User: The target is molybdenum cofactor biosynthesis protein MoaE from Candidatus Bathyarchaeota archaeon.

Target sequence: MEMPKACEEEKMLKAKVSYNLDNLGSLISELKKQTEEVGAIAIFVGAARGKRGDEKVLRLEYEAHEPLAIESIEKIIDDARAKHGIIDAIVQHRIGSVKVGEDIMYVLVASKHRAEAFQALPEIVERVKHEVPIWKKEVTEKRSYWVENV

Starting nanobody, numbered sequentially along the chain: EVQLVESGGGLVKPGGSLRLSCAASGFTFSTYIMAWFRQAPGKEREFVSAIYWNGYTDYADSVKGRFTISRDNAKNSLYLQMNSLRAEDTAVYYCAAQKNVNLPPGIPETADYWGQGTLVTVSS

The predicted pose of the binder on its target:
């Protein structure tokens, strides 16, 4: 008797909270490998901005409760699949020191048609920013302080 | 009206144990990050431990392996089991509640609500 789990198991791209993001082209390819049904991938790239009002931001520093952050991201993806019928999503977010202009996070949403991806992507981004325990510290010319995500 | 009321403090010898309780009311306890902080005389309030709504916990390095945080959502109660107590654990212990997950729980300024504290004295 073959092992049924191995024959029917789907690989799901979920969540990464790490010092580095994976290559974006590789993530796109990974989403397309799992099925021939992907007709659209919508992508959000969060990047570090160099200004906060009239202060210059030198760098961002991120910390996280990594196990809870991953668990929270996985729930957000699962909810989006149930609500919008997307095929899959990938969410990756950096921790550590991020220089101005560098990428901070990627959200990729794969779906059969573009409409599902366009509906799910902004919802996933908003939920990650507000529900996931990833913490941003801004380091400016004058001081550093923790900042709520907006 | 939000209330956090600590109890269980007292005088104990080094190596002893105490269990602190915090009774919460006036908010949806099960959705908050709950935490213990402490403040020794002449020092700033410092983080002791936190417990998330799903049971994940964090501990300050100085208390890992000796203290255990727990919560009972049905009773709206937070607990801190303190074992192997040391003189440097002498402090007023505060219960705190924090809703916002975008701010770390180990910083006093991130808490939305505070209790009035319970004194723990560890002395020979």
């Amino acid at each position: 008797m073959e092992m049924p789990k191995a024959c029917e198991e789907e690989k799901m791209l979920k969540a990464k909270v790490s010092y580095n993001l994976d290559n974006l082209g590789s993530l796109i390819s990974e989403l397309k490998k799992q099925t021939e049904e992907v007709g659209a991938i919508a992508i959000f790239v969060g990047a570090a901005r160099g200004k906060r009002g009239d202060e210059k931001v030198l760098r961002l520093e991120y910390e996280a409760h990594e196990p809870l952050a991953i668990e929270s991201i996985e729930k957000i993806i699962d909810d989006a699949r149930a609500k919008h019928g997307i095929i899959d999503a990938i969410v990756q977010h950096r921790i550590g020191s991020v220089k101005v202009g560098e990428d901070i996070m990627y959200v990729l949403v794969a779906s059969k048609h573009r409409a599902e991806a366009f509906q799910a992507l902004p919802e996933i981004v908003e939920r990650v920013k507000h529900e996931v325990p990833i913490w941003k510290k801004e380091v400016t010319e004058k001081r550093s302080y923790w900042v709520e995500n907006v | 009206e939000v209330q956090l009321v600590e109890s269980g403090g007292g005088l104990v010898k080094p190596g002893g144990s105490l269990r602190l309780s915090c009774a919460a009311s006036g908010f949806t306890f099960s959705t908050y990050i709950m935490a213990w902080f402490r403040q020794a005389p002449g020092k700033e309030r410092e983080f002791v431990s936190a417990i998330y709504w799903n049971g994940y916990t964090d501990y300050a390095d100085s208390v890992k392996g000796r203290f255990t945080i727990s919560r009972d959502n049905a009773k709206n109660s937070l607990y801190l089991q303190m074992n192997s107590l040391r003189a440097e654990d002498t402090a007023v212990y505060y219960c705190a509640a924090q809703k916002n997950v975008n701010l770390p729980p180990g910083i006093p300024e991130t808490a939305d609500y505070w209790g009035q504290g319970t004194l723990v004295t560890v002395s020979s």

Advisor: All structures and outcomes here are computed predictions, untested by experiment.

User: The first candidate makes Trp53→Gly in the binder's CDR2, with Leu103→Arg and Pro105→Tyr in CDR3. How does it fare?

Advisor: The starting design, our initial reference, has no reliable pose, so its contacts are unknown. The candidate scores below it and is not placed reliably either.

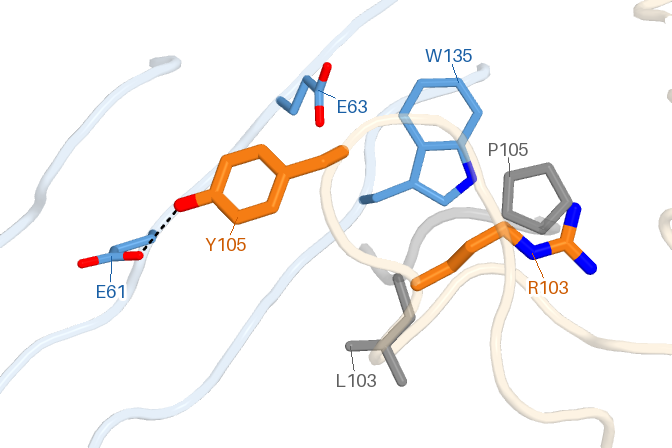
Pro105→Tyr and Leu103→Arg near target Glu61, Glu63 and Trp135, with the old binder laid onto the new pose, old side chains gray, new ones orange and target residues blue. Here and below, any dashes link polar atoms that lie close in one sampled model; the text counts only contacts that most of the models share.

User: What about Asn102→Ser, Pro104→Leu and Ile107→Tyr, all in CDR3?

Advisor: Predicted affinity is lower. With both poses uncertain, no contact explains why.

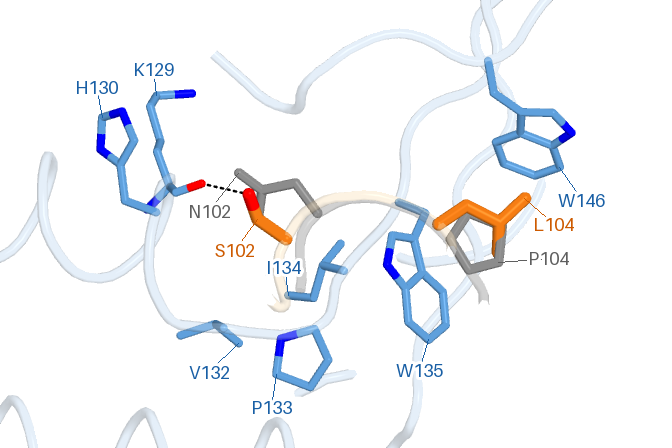
Asn102→Ser and Pro104→Leu near target Lys129, Trp135 and Trp146.

User: And Asn102→Val, Pro104→Trp and Ile107→Leu at the same positions?

Advisor: This is also a poorer predicted binder than the reference, and its placement remains unresolved.

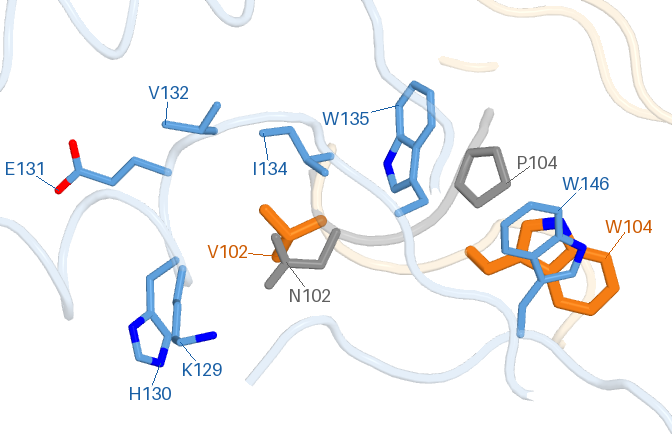
Asn102→Val and Pro104→Trp near target His130, Trp135 and Trp146.

User: Suppose Asp58→Leu in CDR2 accompanies Leu103→Val and Pro104→Gly?

Advisor: The candidate scores below the reference, without a dependable pose. Losing proline may loosen CDR3, but that substitution is not isolated.

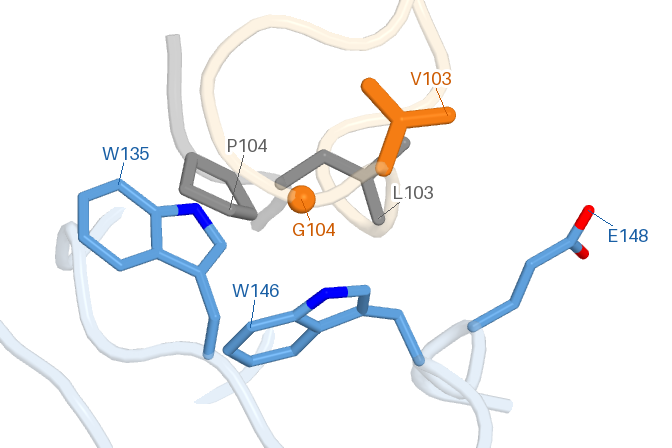
Leu103→Val and Pro104→Gly near target Trp135, Trp146 and Glu148.

User: How do Asn54→Gln and Tyr56→Phe in CDR2 do with Val101→Ala in CDR3?

Advisor: Together they lower predicted affinity, leaving no trustworthy interface to interpret.

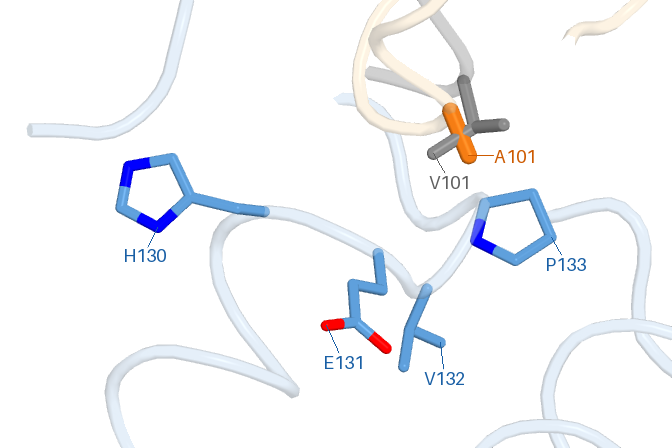
Val101→Ala near target His130, Glu131 and Pro133.

User: What happens with Asp58→Ser plus Asn102→Lys and Ala111→Met in CDR3?

Advisor: The candidate scores about level with the reference. Its pose is uncertain, and the substitutions are not kept.

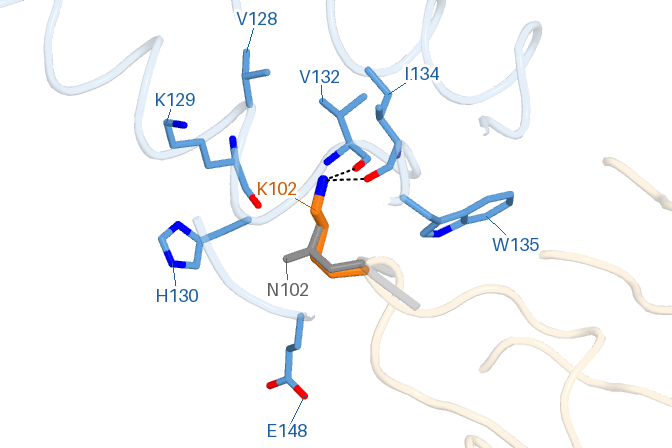
Asn102→Lys near target Val128, Val132 and Ile134.

User: And Asn102→Lys alone?

Advisor: Predicted affinity is essentially unchanged, although a definite pose appears. Binder Lys102 lies against target Lys129, His130 and Asn149 and hydrogen-bonds to the backbone of target Val132 and Ile134. Lysine's terminal ammonium group suits backbone carbonyls, but those contacts bring no clear gain here. The starting design remains the reference.

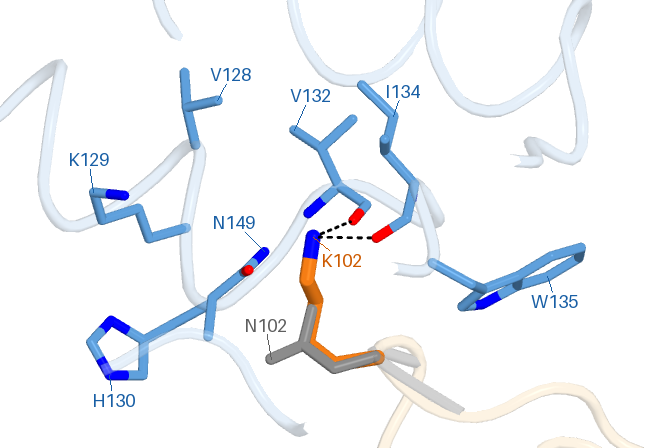
Asn102→Lys near target Lys129, Val132, Ile134 and Asn149.

User: What does Asn54→Arg do by itself?

Advisor: It gives a better predicted binder, which becomes the reference. Binder Arg54 rests against target Leu68 and forms a salt bridge with target Glu71, both on a helix. Arginine's length and positive charge probably suit this pairing of a nonpolar and an acidic residue.

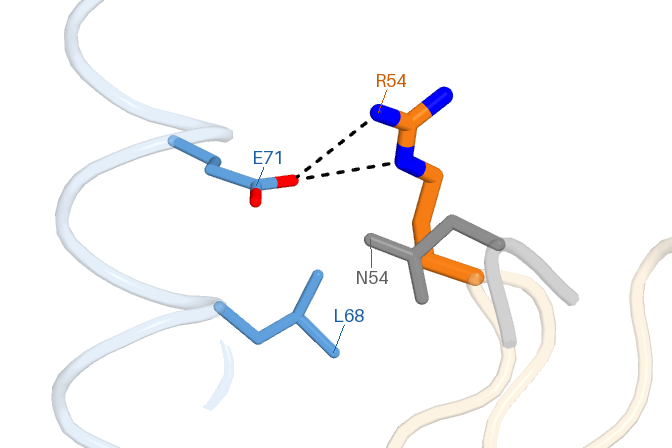
Asn54→Arg near target Leu68 and Glu71.

User: With Arg54 in place, what about Asn102→Asp, Leu103→Ile and Pro104→Asn?

Advisor: In the reference, Asn102 hydrogen-bonds to the backbone of target Lys129 and touches target Asn149. Leu103 meets target Trp146 and Glu148, while Pro104 lies against target Trp135 and Trp146. The candidate scores far below the reference and has no settled pose. Aspartate may be ill suited to backbone carbonyls, and asparagine may cover the tryptophans less well than proline.

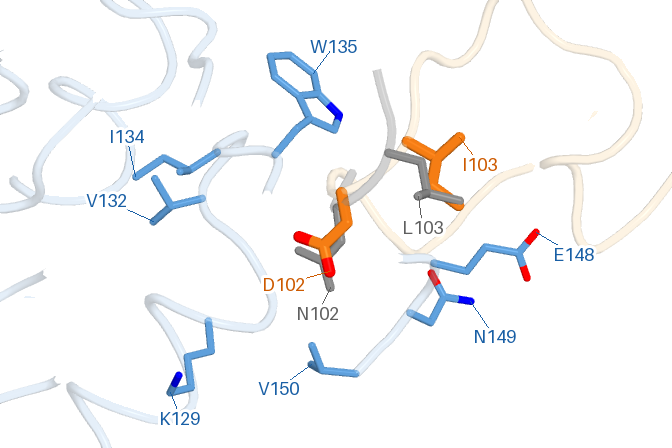
Asn102→Asp and Leu103→Ile near target Lys129, Glu148 and Asn149.

User: How about Tyr56→Lys, Val101→Lys and Pro105→Phe?

Advisor: Tyr56 sits against target His65, Pro67, Leu68 and Glu71, hydrogen-bonding to the glutamate. Val101 touches target Glu131 and makes a backbone hydrogen bond to target Trp135, which binder Pro105 also contacts. Predicted affinity is much lower, and the pose becomes uncertain. Disturbing the packing of both loops could account for this.

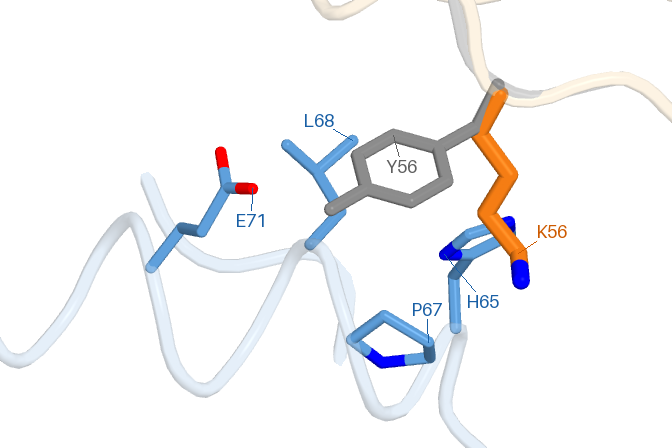
Tyr56→Lys near target His65, Pro67, Leu68 and Glu71, with the candidate laid onto the reference's pose.

User: What comes of Val101→Pro, Asn102→Lys and Thr110→Phe, all in CDR3?

Advisor: Val101 and Asn102 make the contacts already described, while Thr110 has no consistent partner. This candidate scores above the reference and replaces it, carrying all three substitutions forward.

Pro101 keeps valine's contacts and may stiffen the loop. Lys102 hydrogen-bonds to the backbone of target Val128, Val132 and Ile134 and lies against target Lys129, His130, Val132 and Val150. Phe110 reaches target Trp146. Meanwhile, binder Asn100 loses a hydrogen bond to target Glu148, and binder Leu103 leaves target Trp146. The new bonds and aromatic packing plausibly outweigh those losses, but Lys102 alone is neutral in the starting design, so it cannot simply take the credit.

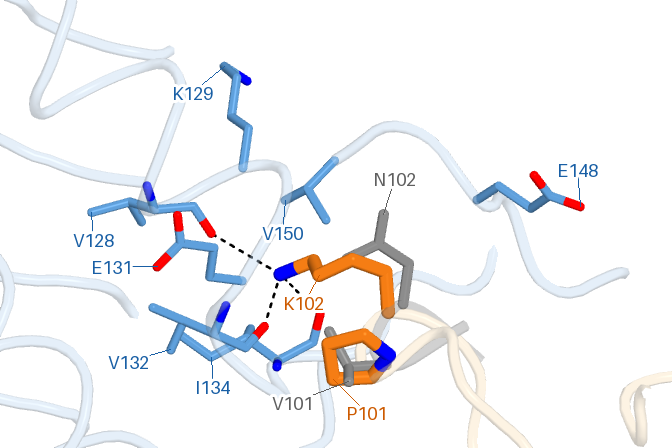
Asn102→Lys and Val101→Pro near target Val128, Glu131, Val132 and Ile134.

User: What about Arg54→His and Thr57→Leu in CDR2, with Asn100→Tyr in CDR3?

Advisor: Arg54 contacts target Leu68 and pairs with target Glu71. Thr57 only grazes target His65, as Asn100 does target Glu148. The result is a far poorer predicted binder with no reliable placement. Histidine is shorter and mostly uncharged, so losing the salt bridge is a likely contributor.

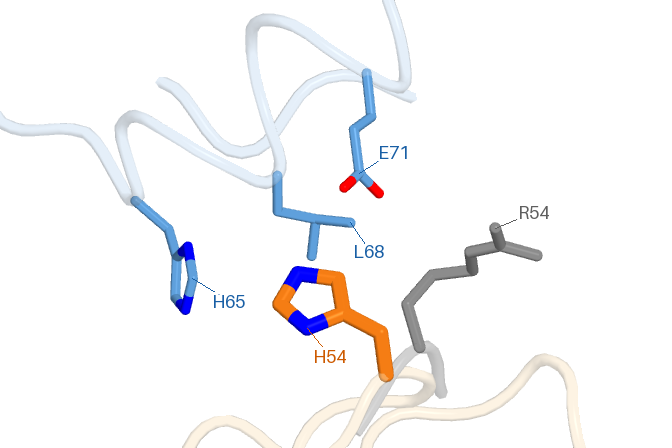
Arg54→His near target His65, Leu68 and Glu71.

User: And Tyr56→Thr alone?

Advisor: Tyr56 covers target His65, Pro67 and Leu68 and hydrogen-bonds to target Glu71. With threonine, predicted affinity is far lower and the pose is unresolved. Threonine retains a hydroxyl but probably lacks the reach and broad surface that tyrosine's ring provides.

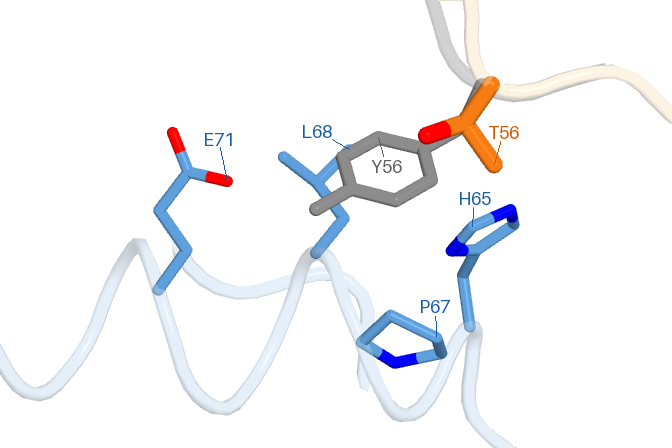
Tyr56→Thr near target His65, Pro67, Leu68 and Glu71, with the candidate laid onto the reference's pose.

User: How does Tyr52→Val in CDR2 fare with Asn100→Ser and Pro101→Gly?

Advisor: Tyr52 rests on target His65 and Leu68, Asn100 brushes target Glu148, and Pro101 engages target Glu131 and Trp135. The candidate scores far below the reference and cannot be placed with confidence. Smaller side chains and a more flexible CDR3 may both contribute.

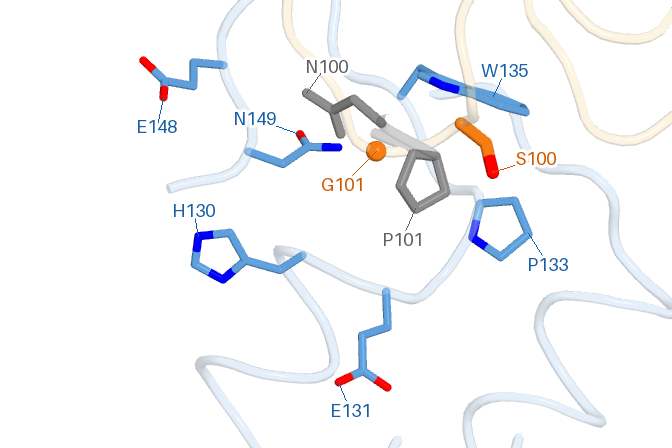
Pro101→Gly and Asn100→Ser near target Glu131, Trp135 and Glu148.

User: What about just Tyr52→Phe?

Advisor: This removes the hydroxyl from the ring touching target His65 and Leu68. Predicted affinity is much lower, with no dependable pose. The contacts do not explain so large an effect, since Tyr52 shows no hydrogen bond to the target.

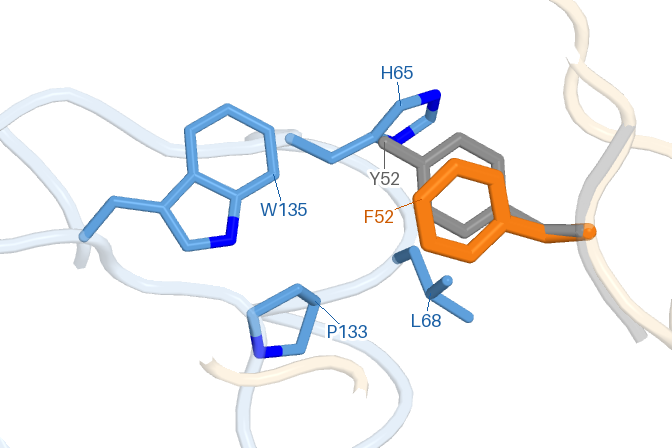
Tyr52→Phe near target His65, Leu68 and Trp135, with the candidate laid onto the reference's pose.

User: And Tyr52→Phe together with Asp58→Ser and, in CDR3, Gly106→Ser?

Advisor: Tyr52 has the same partners as before, Asp58 skims target His65, and Gly106 has no lasting target contact. This is a far better predicted binder and becomes the reference, with all three substitutions kept.

Phe52 touches target Trp135 as well as His65 and Leu68, while neither serine adds a contact. Binder Trp53 gains target Pro133, and binder Thr57 makes a backbone hydrogen bond to target His65. Binder Arg54 shifts its packing from target Leu68 to Glu71. Since Phe52 alone does badly, the gain depends on one or both serines. They may let the loops settle differently, though the contacts do not reveal how.

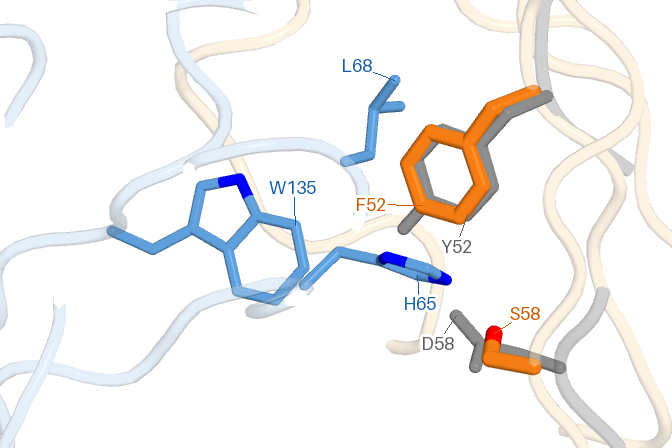
Tyr52→Phe and Asp58→Ser near target His65, Leu68 and Trp135.

User: From there, what do Ser58→Tyr, Lys102→Gln and Pro104→Gly do?

Advisor: Ser58 lightly touches target His65, Lys102 bonds to the backbone of target Val128, Val132 and Ile134, and Pro104 meets target Trp135 and Trp146. The candidate scores far below the reference, and its pose is unclear. Glutamine lacks lysine's charge and glycine lacks proline's ring, so both CDR3 anchors may suffer.

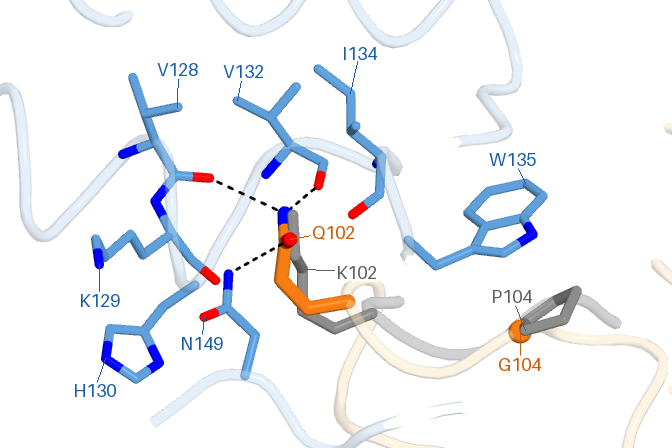
Lys102→Gln and Pro104→Gly near target Val128, Val132, Ile134 and Trp135.

User: What about Phe52→Leu, Trp53→Ile and Lys102→Gln?

Advisor: Phe52 contacts target His65, Leu68 and Trp135, Trp53 lies on target Leu68 and Pro133, and Lys102 holds the target backbone. Predicted affinity is far lower, with no reliable pose. The cause could be the lost aromatic surface, the lost lysine, or both.

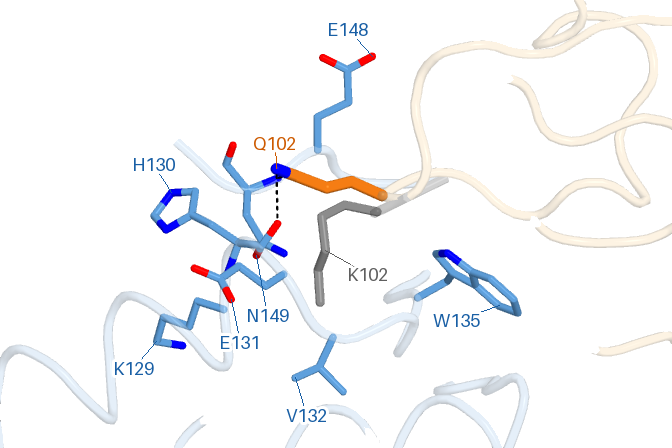
Lys102→Gln near target Lys129, His130 and Val132.

User: Which design is best overall?

Advisor: It is the reference carrying Tyr52→Phe, Asn54→Arg, Asp58→Ser, Val101→Pro, Asn102→Lys, Gly106→Ser and Thr110→Phe. It is a far better predicted binder than the start, with a confidently modelled interface.

Its sequence: EVQLVESGGGLVKPGGSLRLSCAASGFTFSTYIMAWFRQAPGKEREFVSAIFWRGYTSYADSVKGRFTISRDNAKNSLYLQMNSLRAEDTAVYYCAAQKNPKLPPSIPEFADYWGQGTLVTVSS

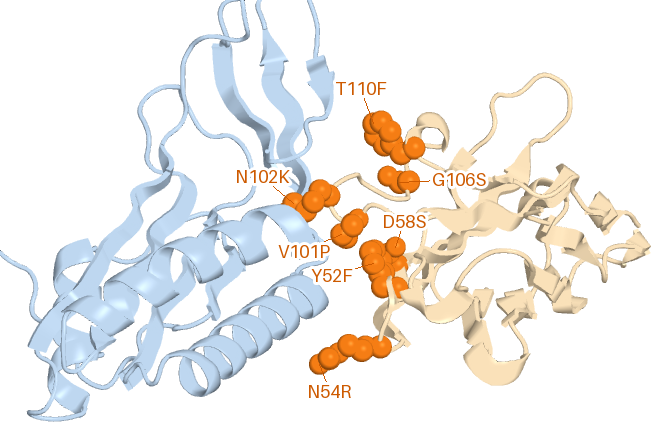
The whole final complex, with the target pale blue, the binder pale orange and side chains that differ from the start as orange spheres.

User: What does this target want from a binder?

Advisor: In CDR2, the predictions favor aromatic side chains at binder positions 52, 53 and 56, together covering target His65, Pro67, Leu68, Pro133 and Trp135. They also favor a long, positive side chain at 54 facing target Glu71. Binder Arg54 and Tyr56 are each supported by a single substitution, whereas Phe52 is favored only in the combination with Ser58 and Ser106.

In CDR3, they favor lysine at 102 donating hydrogen bonds to the backbone of target Val128, Val132 and Ile134. Around it, binder Pro101 meets target Glu131, and the rings of binder Pro104, Pro105 and Phe110 cover target Trp135 and Trp146 between them. These preferences rest on grouped substitutions, so each is less certain.

The predictions argue against shrinking binder Tyr56, and against combinations that remove the charge at 54 or 102, replace the CDR3 prolines or trade the CDR2 aromatics for smaller side chains.